# Tuning a helical minibinder against an oyster sulfhydryl light chain

The starting design was a 79-residue minibinder that laid its first two helices against a largely helical site on the sulfhydryl light chain from Ostreidae. Every structure here was computed, and every verdict on binding came from a prediction rather than a measurement.

Target: MASMANSSHLSEIKTLFSTFDKNKDGYLTSKEVAALLQSGKLSANVPYNAIQKVVREVEKRDKKMVNITQLMEVLGRHCSEFNPMADMMEAFKVFDKNGDGVISVSELRHVMNNLGERLTDRELQQMFRNADQDGDGEINFNEFLKMMTNS

Starting binder: SLLWKIIGLRALRHHLENTRDPREKLFKARRIRRIAREMRRQRDREYGADPDLPEELRREYREAIEELEALADEVEREN

Folding the sequences together gives this model.
């Protein structure tokens, strides 16, 4: 569901990529990337400072060009509209108080109380059973993201 | 699970509320609204008939979605 939150943006970029790829070699120059991002044809708002960072990163490449996969990676690093994991990571950090990369049962209960949620011990255990795929009693970011985006 | 979605939605609301930069807040609101909208559609398709979920949880999920959407709407309307 992180990909679902980004899926319409991915489709728009893929469509525009072919339009700006004038020689049809599957690559865009930094100038073509800037033109794509400034075209006004994206539903996402890409701030000018993010465009500058993307262009600068493309210019640092040996060929000074990117294919579609590379473009999406660069966009994800510099524009939060193309990196849904950033907002989910900030949410995950609300739970992971000690920064060890996992959520314990005690951390979950503590955060839920602070967020105004009251769950029974049975409901908490069910949450952990649903999320804890490797059965270690802790929940990492990937498991958290999966629970937020899947059933 | 529905429980994870409830607390995740509440954490996202907290994250958006605490974003101070107006432009960053607007960008987050747009993406977070898409997340909330998709979760609402999934709720309507998949969780409305789950017999293992208490009615209290179903209400909490609906409220968490509505609260997040309302905040996102307010942020976008103000900017």
């Amino acid at each position: 569901m992180a990909s679902m939150a980004n899926s319409s943006h991915l489709s728009e970029i893929k469509t525009l990529f072919s339009t700006f790829d004038k020689n049809k070699d599957g690559y865009l120059t930094s100038k073509e990337v800037a033109a794509l991002l400034q075209s006004g044809k994206l539903s996402a708002n890409v701030p000018y400072n993010a465009i500058q960072k993307v262009v600068r990163e493309v210019e640092k490449r040996d060929k000074k060009m990117v294919n579609i996969t590379q473009l999406m990676e660069v966009l994800g690093r510099h524009c939060s509209e193309f990196n849904p994991m950033a907002d989910m990571m900030e949410a995950f950090k609300v739970f992971d108080k000690n920064g060890d990369g996992v959520i314990s049962v005690s951390e979950l209960r503590h955060v839920m109380n602070n967020l105004g949620e009251r769950l029974t011990d049975r409901e908490l255990q069910q949450m952990f059973r649903n999320a804890d795929q490797d059965g270690d009693g802790e929940i990492n970011f990937n498991e958290f993201l999966k629970m937020m985006t899947n059933s | 699970s529905l429980l994870w979605k409830i607390i995740g939605l509440r954490a996202l609301r907290h994250h958006l509320e605490n974003t101070r930069d107006p432009r960053e807040k607007l960008f987050k609101a747009r993406r977070i609204r898409r997340i909330a909208r998709e979760m609402r559609r999934q709720r309507d398709r998949e969780y409305g008939a789950d017999p293992d979920l208490p009615e209290e949880l179903r209400r909490e999920y609906r409220e968490a979605i509505e609260e997040l959407e309302a905040l996102a709407d307010e942020v976008e309307r103000e900017n």

On binder helix 1, Trp4 sat among target Ile103, Leu108, Met127, Ala131, Ile139, Phe144 and Met147, while binder Ile7 reached target Phe95 and Met112. On helix 2, binder Arg31 formed a salt bridge with target Asp87. Each trial applied its mutations to the current lead, meaning the best binder up to that point.

## Around target Asp87 and Asn150

In trial 1, the calculations indicated that Lys5Val + Leu12Pro disfavored complex formation. Binder Lys5 had hydrogen-bonded to the backbone of target Asn150, and binder Leu12 had rested on target Asp87, Met88 and Ala91. The variant could not be placed reliably, but valine's side chain cannot make that bond, and proline probably disrupted helix 1.

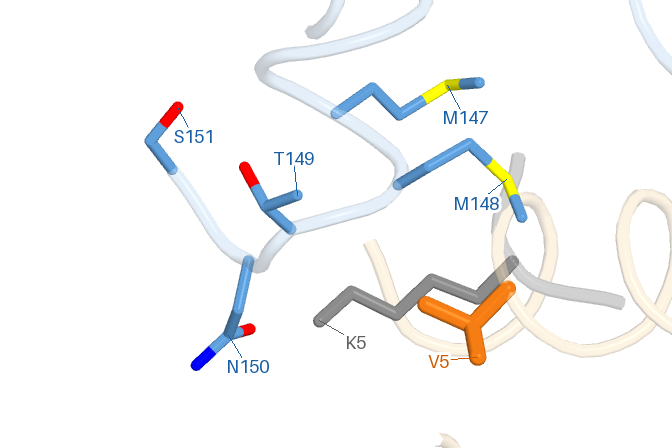
Lys5Val beside target Met147 to Ser151, with the old side chain gray, the new one orange and target residues blue. Only one of the repeated predictions is pictured each time, with dashes for its possible hydrogen bonds; the text goes by what most predictions agree on, which may be fewer bonds.

For trial 2, my guess from the models was that Leu3Phe + Arg30Met + Arg31Met + Ile32Glu weakened binding. No trustworthy pose emerged. Removing binder Arg31's salt bridge while putting a glutamate near target Asp87 may have turned attraction into repulsion.

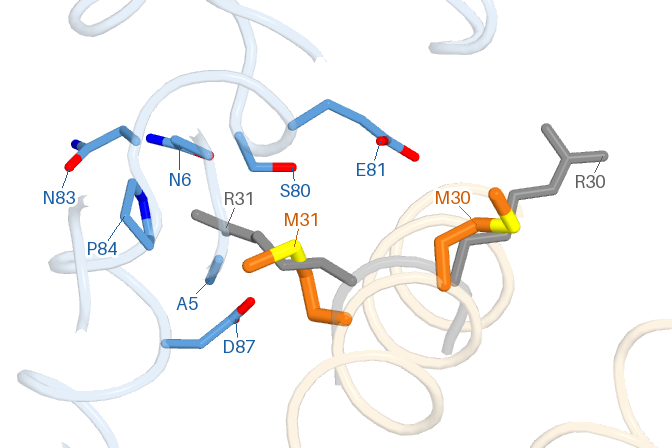
Arg31Met and Arg30Met laid onto the earlier pose, near target Ser80, Glu81 and Asp87.

Trial 3, Leu12Asp + Glu60Gly: predicted unfavorable. Binder Glu60 had been near the like charge of target Glu117, but any relief was plausibly outweighed by placing aspartate beside target Asp87, or by glycine loosening helix 3. The pose was uncertain, and the starting design remained the current lead.

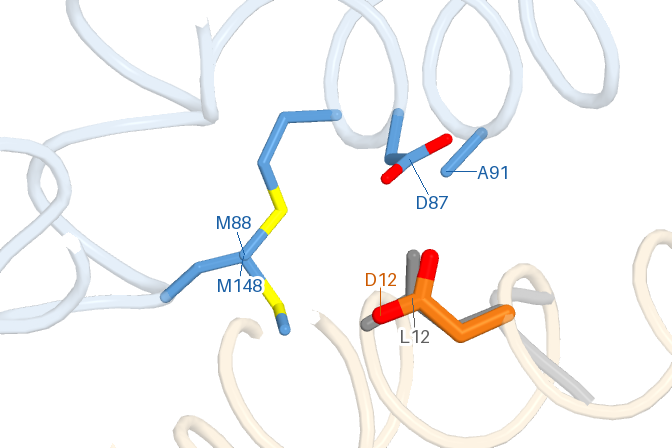
Leu12Asp laid onto the earlier pose, near target Asp87, Met88 and Ala91.

## The hydrophobic surface at target Met88, Phe95 and Leu115

In trial 4, predicted binding after Gly8Met + Glu38Tyr tentatively improved. Where glycine had only grazed target Met148, the methionine reached target Ala91, Phe95, Phe144 and Met148. Binder position 38 traded target Met4 for Met88 and Thr149 as the pose shifted. Both mutations probably buried more nonpolar surface, and both were carried forward.

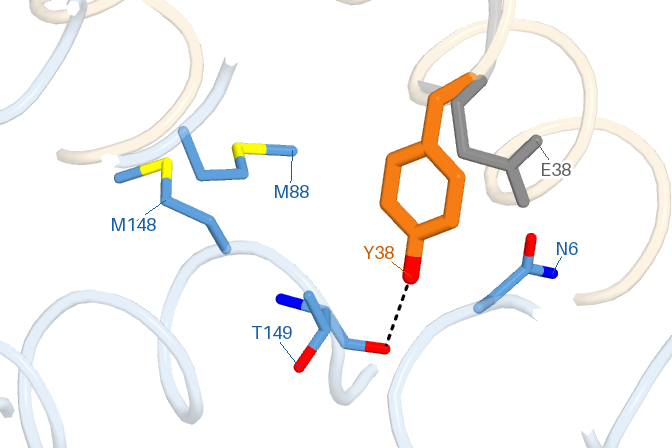
Glu38Tyr near target Met88 and Thr149, with the old binder laid onto the new pose.

Upon Ala11Ile + Tyr38Lys in trial 5, the complex was predicted to form far less readily. There was no dependable pose to inspect. Isoleucine may have crowded target Val94, Phe95, Val111 and Leu115, which alanine had just brushed, while lysine replaced the ring covering target Met88 with a charged chain.

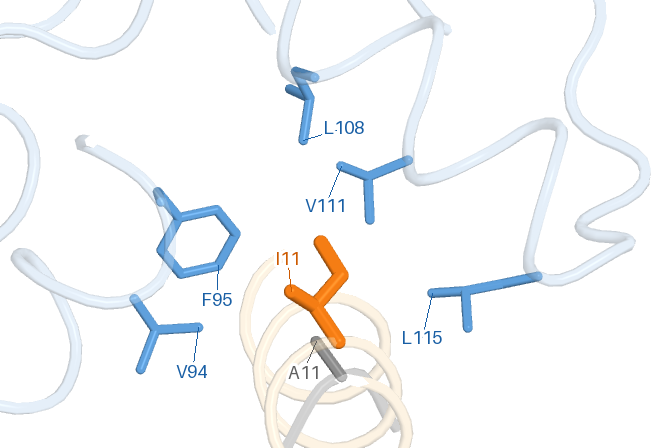
Ala11Ile among target Val94, Phe95, Val111 and Leu115.

The His14Tyr + Met39Phe variant of trial 6 was modelled as engaging the target more strongly than the current lead, which it replaced. Binder Tyr14 added target Asn114 to the existing Leu115 contact, and binder Phe39 settled against target Met88 and Met148, which methionine had scarcely reached. The larger rings seemed to take up slack.

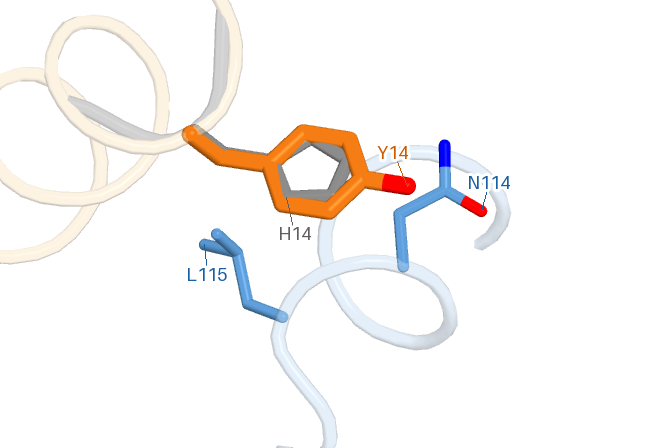
His14Tyr near target Asn114 and Leu115, with the old binder laid onto the new pose.

For trial 7, the calculations indicated that Leu3Val + Leu12Trp + Gln42Met + Glu46Tyr strongly disfavored the complex. Binder Trp12 gained target Phe95 and Phe144, but binder Met8 lost target Ala91, suggesting competition for space. Binder Val3 hardly reached target Met127, and binder positions 42 and 46 lost their hydrogen bonds to the target's Met148 backbone and Asn150.

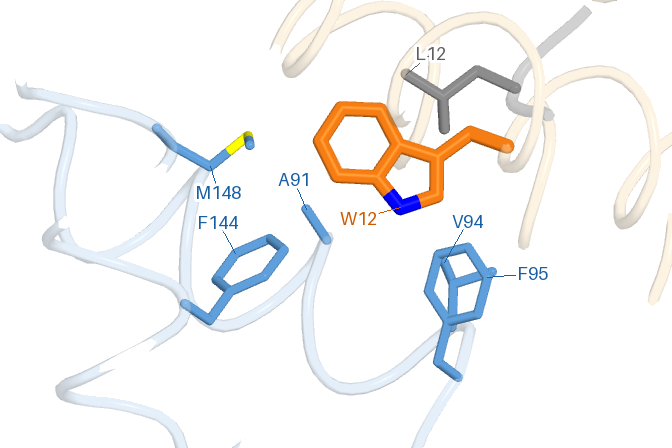
Leu12Trp beside target Ala91, Phe95 and Phe144.

## Binder helix 2 and the target's C-terminus

In trial 8, my reading of the prediction was that Ile32Asn + Gln42Arg + Glu46Val + Tyr47Leu strengthened binding. Binder Arg42 hydrogen-bonded to target His9, binder Val46 met target Ser151, and binder Lys5 gained a bond to the target's Met147 backbone. However, the old hydrogen bonds from binder positions 42, 46 and 47 vanished, as did Arg31's salt bridge, so the contacts gave no clear explanation. All four mutations were kept.

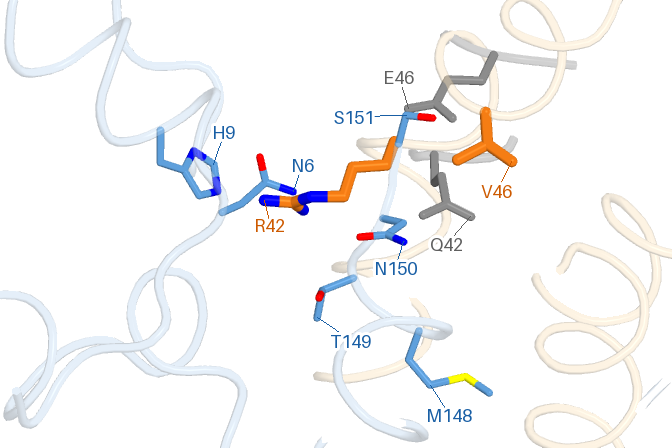
Gln42Arg and Glu46Val near target His9, Met148, Asn150 and Ser151.

Trial 9, Phe27Val + Arg37Gln: no appreciable predicted effect. With either residue, binder position 27 had no stable contact and position 37 only skimmed target Glu81. Neither mutation was retained.

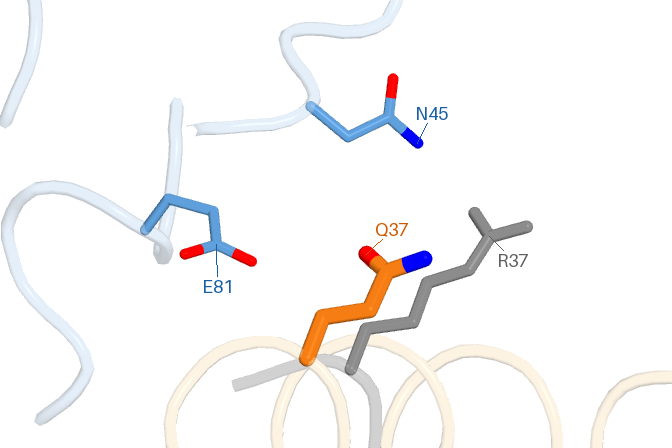
Arg37Gln near target Asn45 and Glu81.

In trial 10, computed binding after Arg31Leu + Phe39Trp was sharply reduced. The variant found no convincing pose. Leucine probably suited the acidic target Asp87 and Glu90 less than arginine had, and tryptophan may have been too bulky against target Met88 and Met148.

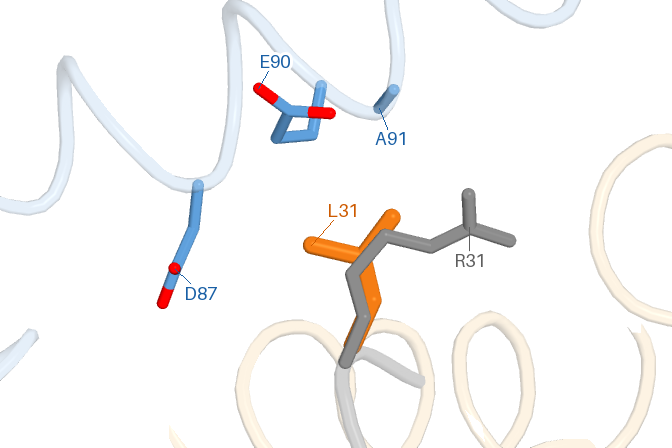
Arg31Leu beside target Asp87, Glu90 and Ala91.

Upon Arg45Glu + Asp50Asn in trial 11, the modelled complex formed more readily. Both positions had made little or no contact. Now binder Glu45 hydrogen-bonded to target Ser151 and binder Asn50 to its backbone, while binder Arg42 gained bonds to target Ser151 and the Thr149 backbone. This network likely secured the target's tail, and the variant became the current lead.

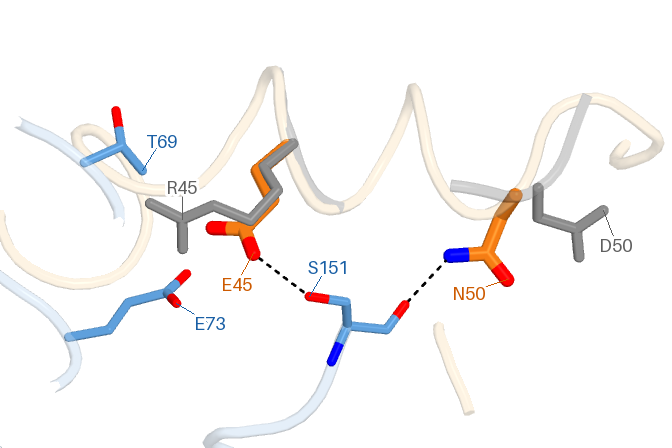
Arg45Glu and Asp50Asn near target Ser151, with the old binder laid onto the new pose.

## The central patch and its polar rim

In trial 12, the calculations indicated that His15Tyr + Phe39Arg heavily disfavored complex formation. Binder Tyr15 kept target Val94 and added a hydrogen bond to target Asn114, and binder Arg39 bonded to the target's Met148 backbone. But binder positions 38 and 39 both lost target Met88, suggesting that a charge was a poor substitute for an aromatic ring here.

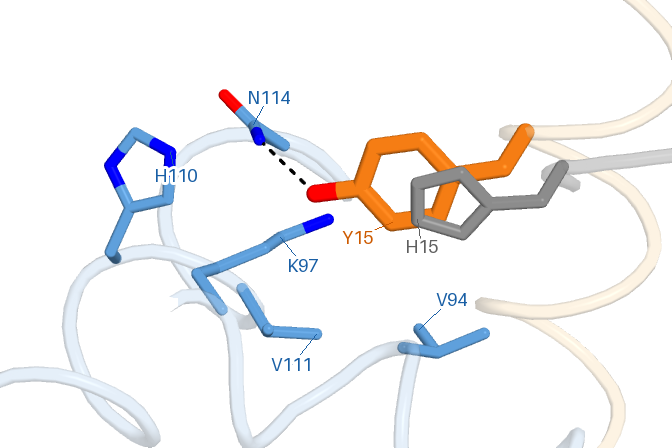
His15Tyr near target Val94 and Asn114.

For trial 13, I gathered from the models that Arg10Ala + Arg31Phe + Tyr38Phe + Arg42Pro greatly weakened binding. The first three positions kept their neighbors, though a nonpolar ring now faced target Asp87 and Glu90. Binder Pro42 gave up the bonds to target Thr149 and Ser151 and may have distorted helix 2.

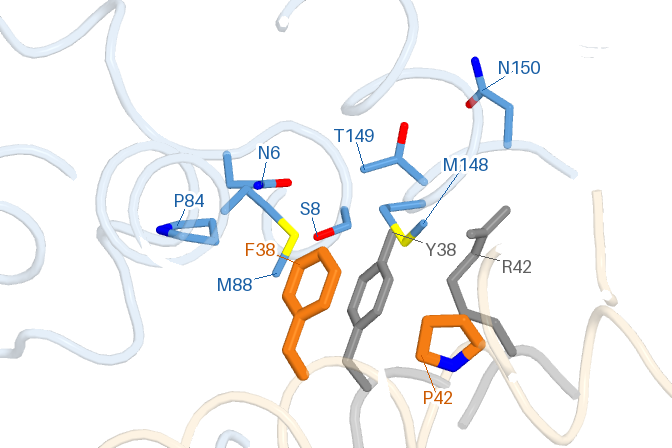
Tyr38Phe and Arg42Pro near target Pro84, Met88 and Thr149.

Trial 14, Arg42Ala + Val46Ile: predicted unfavorable. Binder position 46 stayed marginal, but Ala42 made no lasting contact, and binder Glu45 and Asn50 also released target Ser151. Since alanine suits helices, the missing arginine side chain looked the likelier cause.

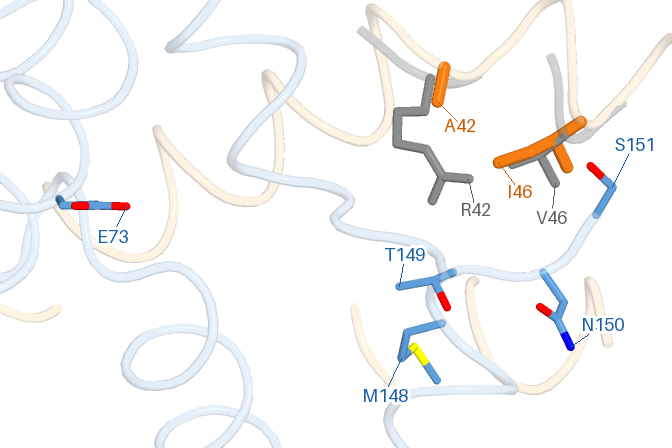
Arg42Ala and Val46Ile beside target Thr149, Asn150 and Ser151.

In trial 15, expected binding after Leu3Phe + Met8Phe + Arg41Glu + Arg42Gly was tentatively reduced. Binder Phe3 added target Met112, binder Phe8 added target Met88, and binder Glu41 bonded to target Ser8. Those gains apparently failed to offset binder Gly42, which dropped the bonds to the target's tail and probably weakened the helix.

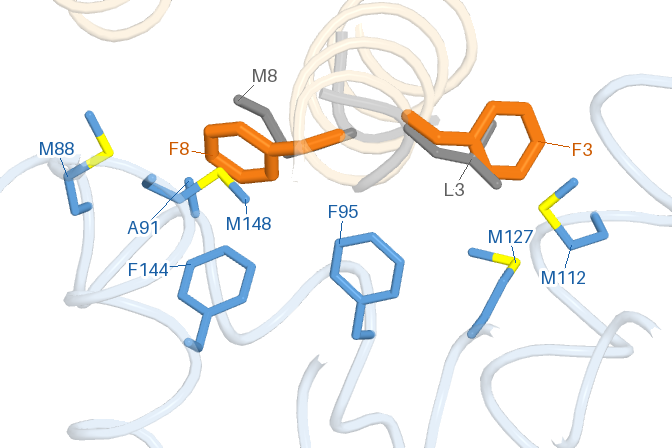
Met8Phe and Leu3Phe near target Met88, Phe95, Met112 and Met127.

## From target Phe144 to Ser151

Upon Ser1Phe + Lys5Tyr in trial 16, the complex was predicted to form much less readily. Binder Phe1 lay against target Asn130 and Met147, and binder Tyr5 retained the bond to the target's Met147 backbone. Lysine's bonds to target Asn150 disappeared, however, and binder Met8 slipped off target Phe144. These losses perhaps outweighed the new packing.

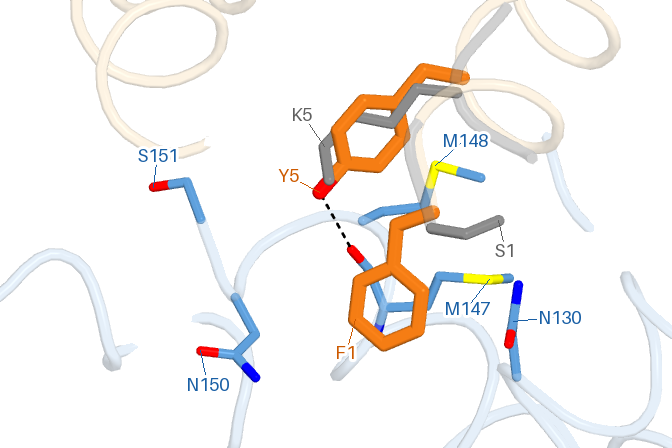
Lys5Tyr and Ser1Phe near target Asn130, Met147 and Asn150.

The Met8Ile + Arg41Met variant of trial 17 was computed to engage the target less strongly than the current lead. Binder position 41 had no steady contact either way. Binder Ile8 missed target Ala91, and its neighbor Ile7 lost target Phe95, so the shorter, branched chain probably fitted less well than methionine.

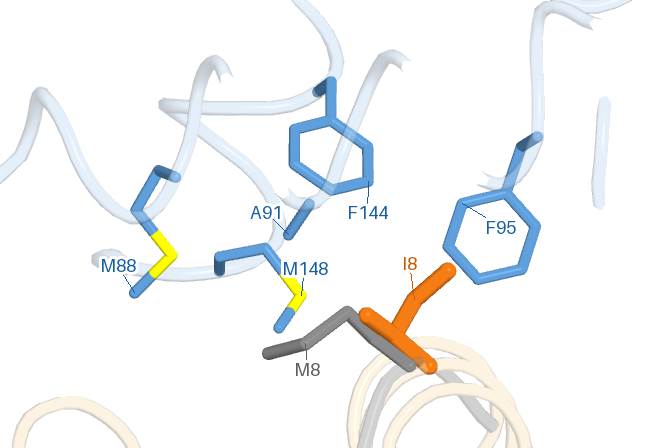
Met8Ile among target Ala91, Phe95, Phe144 and Met148.

In trial 18, the calculations indicated that Ala49Leu + Asn50Arg disfavored the complex. Binder Leu49 only grazed target Ser151, where alanine had nestled, and binder Arg50 lost the backbone hydrogen bond there. Longer side chains seemed ill suited to this close approach.

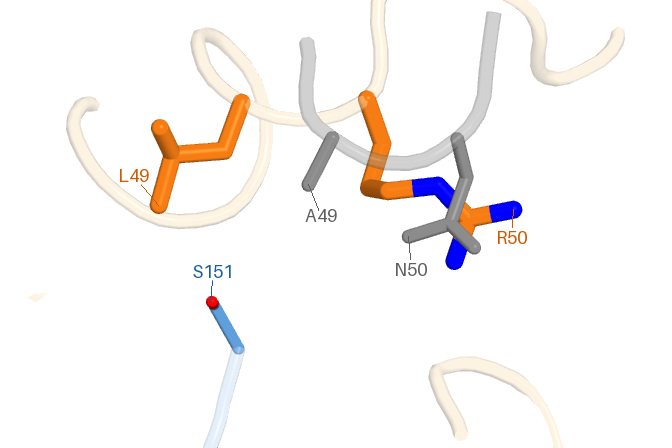
Ala49Leu and Asn50Arg beside target Ser151.

## The interface as a whole

The best design came from trial 11 and was predicted to bind far better than the start. It carried Gly8Met + His14Tyr + Ile32Asn + Glu38Tyr + Met39Phe + Gln42Arg + Arg45Glu + Glu46Val + Tyr47Leu + Asp50Asn.

Final binder: SLLWKIIMLRALRYHLENTRDPREKLFKARRNRRIARYFRRRRDEVLGANPDLPEELRREYREAIEELEALADEVEREN

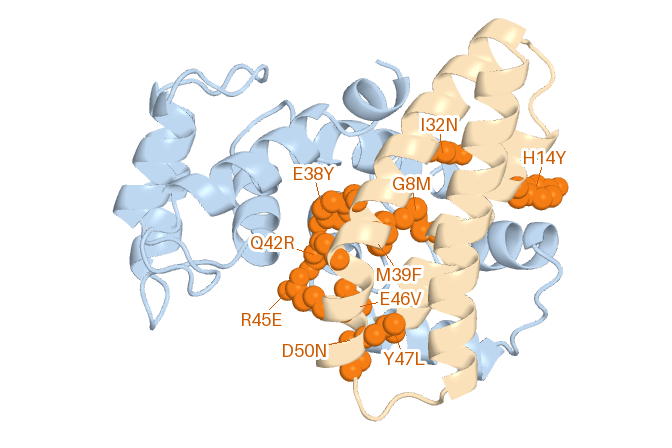
The final complex, with the target pale blue, the binder pale orange and side chains that differ from the start as orange spheres.

Mutations always came in groups, so preferences at single positions remained inferences. The predictions favored a fitted hydrophobic center, with binder Trp4 and Ile7 (never varied) against target Met127, and flexible binder Met8 against target Ala91, Phe95 and Phe144. They also favored aromatic rings at binder positions 38 and 39 over target Met88, and at binder position 14 beside target Leu115.

At the rim, they favored polar side chains: binder Lys5, Arg42, Glu45 and Asn50 hydrogen-bonding to the target's C-terminal stretch, and binder Arg31 facing target Asp87 and Glu90. They argued against proline within the binder's helices, charge at its positions 12, 38 and 39, extra bulk at 11, 12 and 49, and trading the bonds to the target's tail for more packing elsewhere.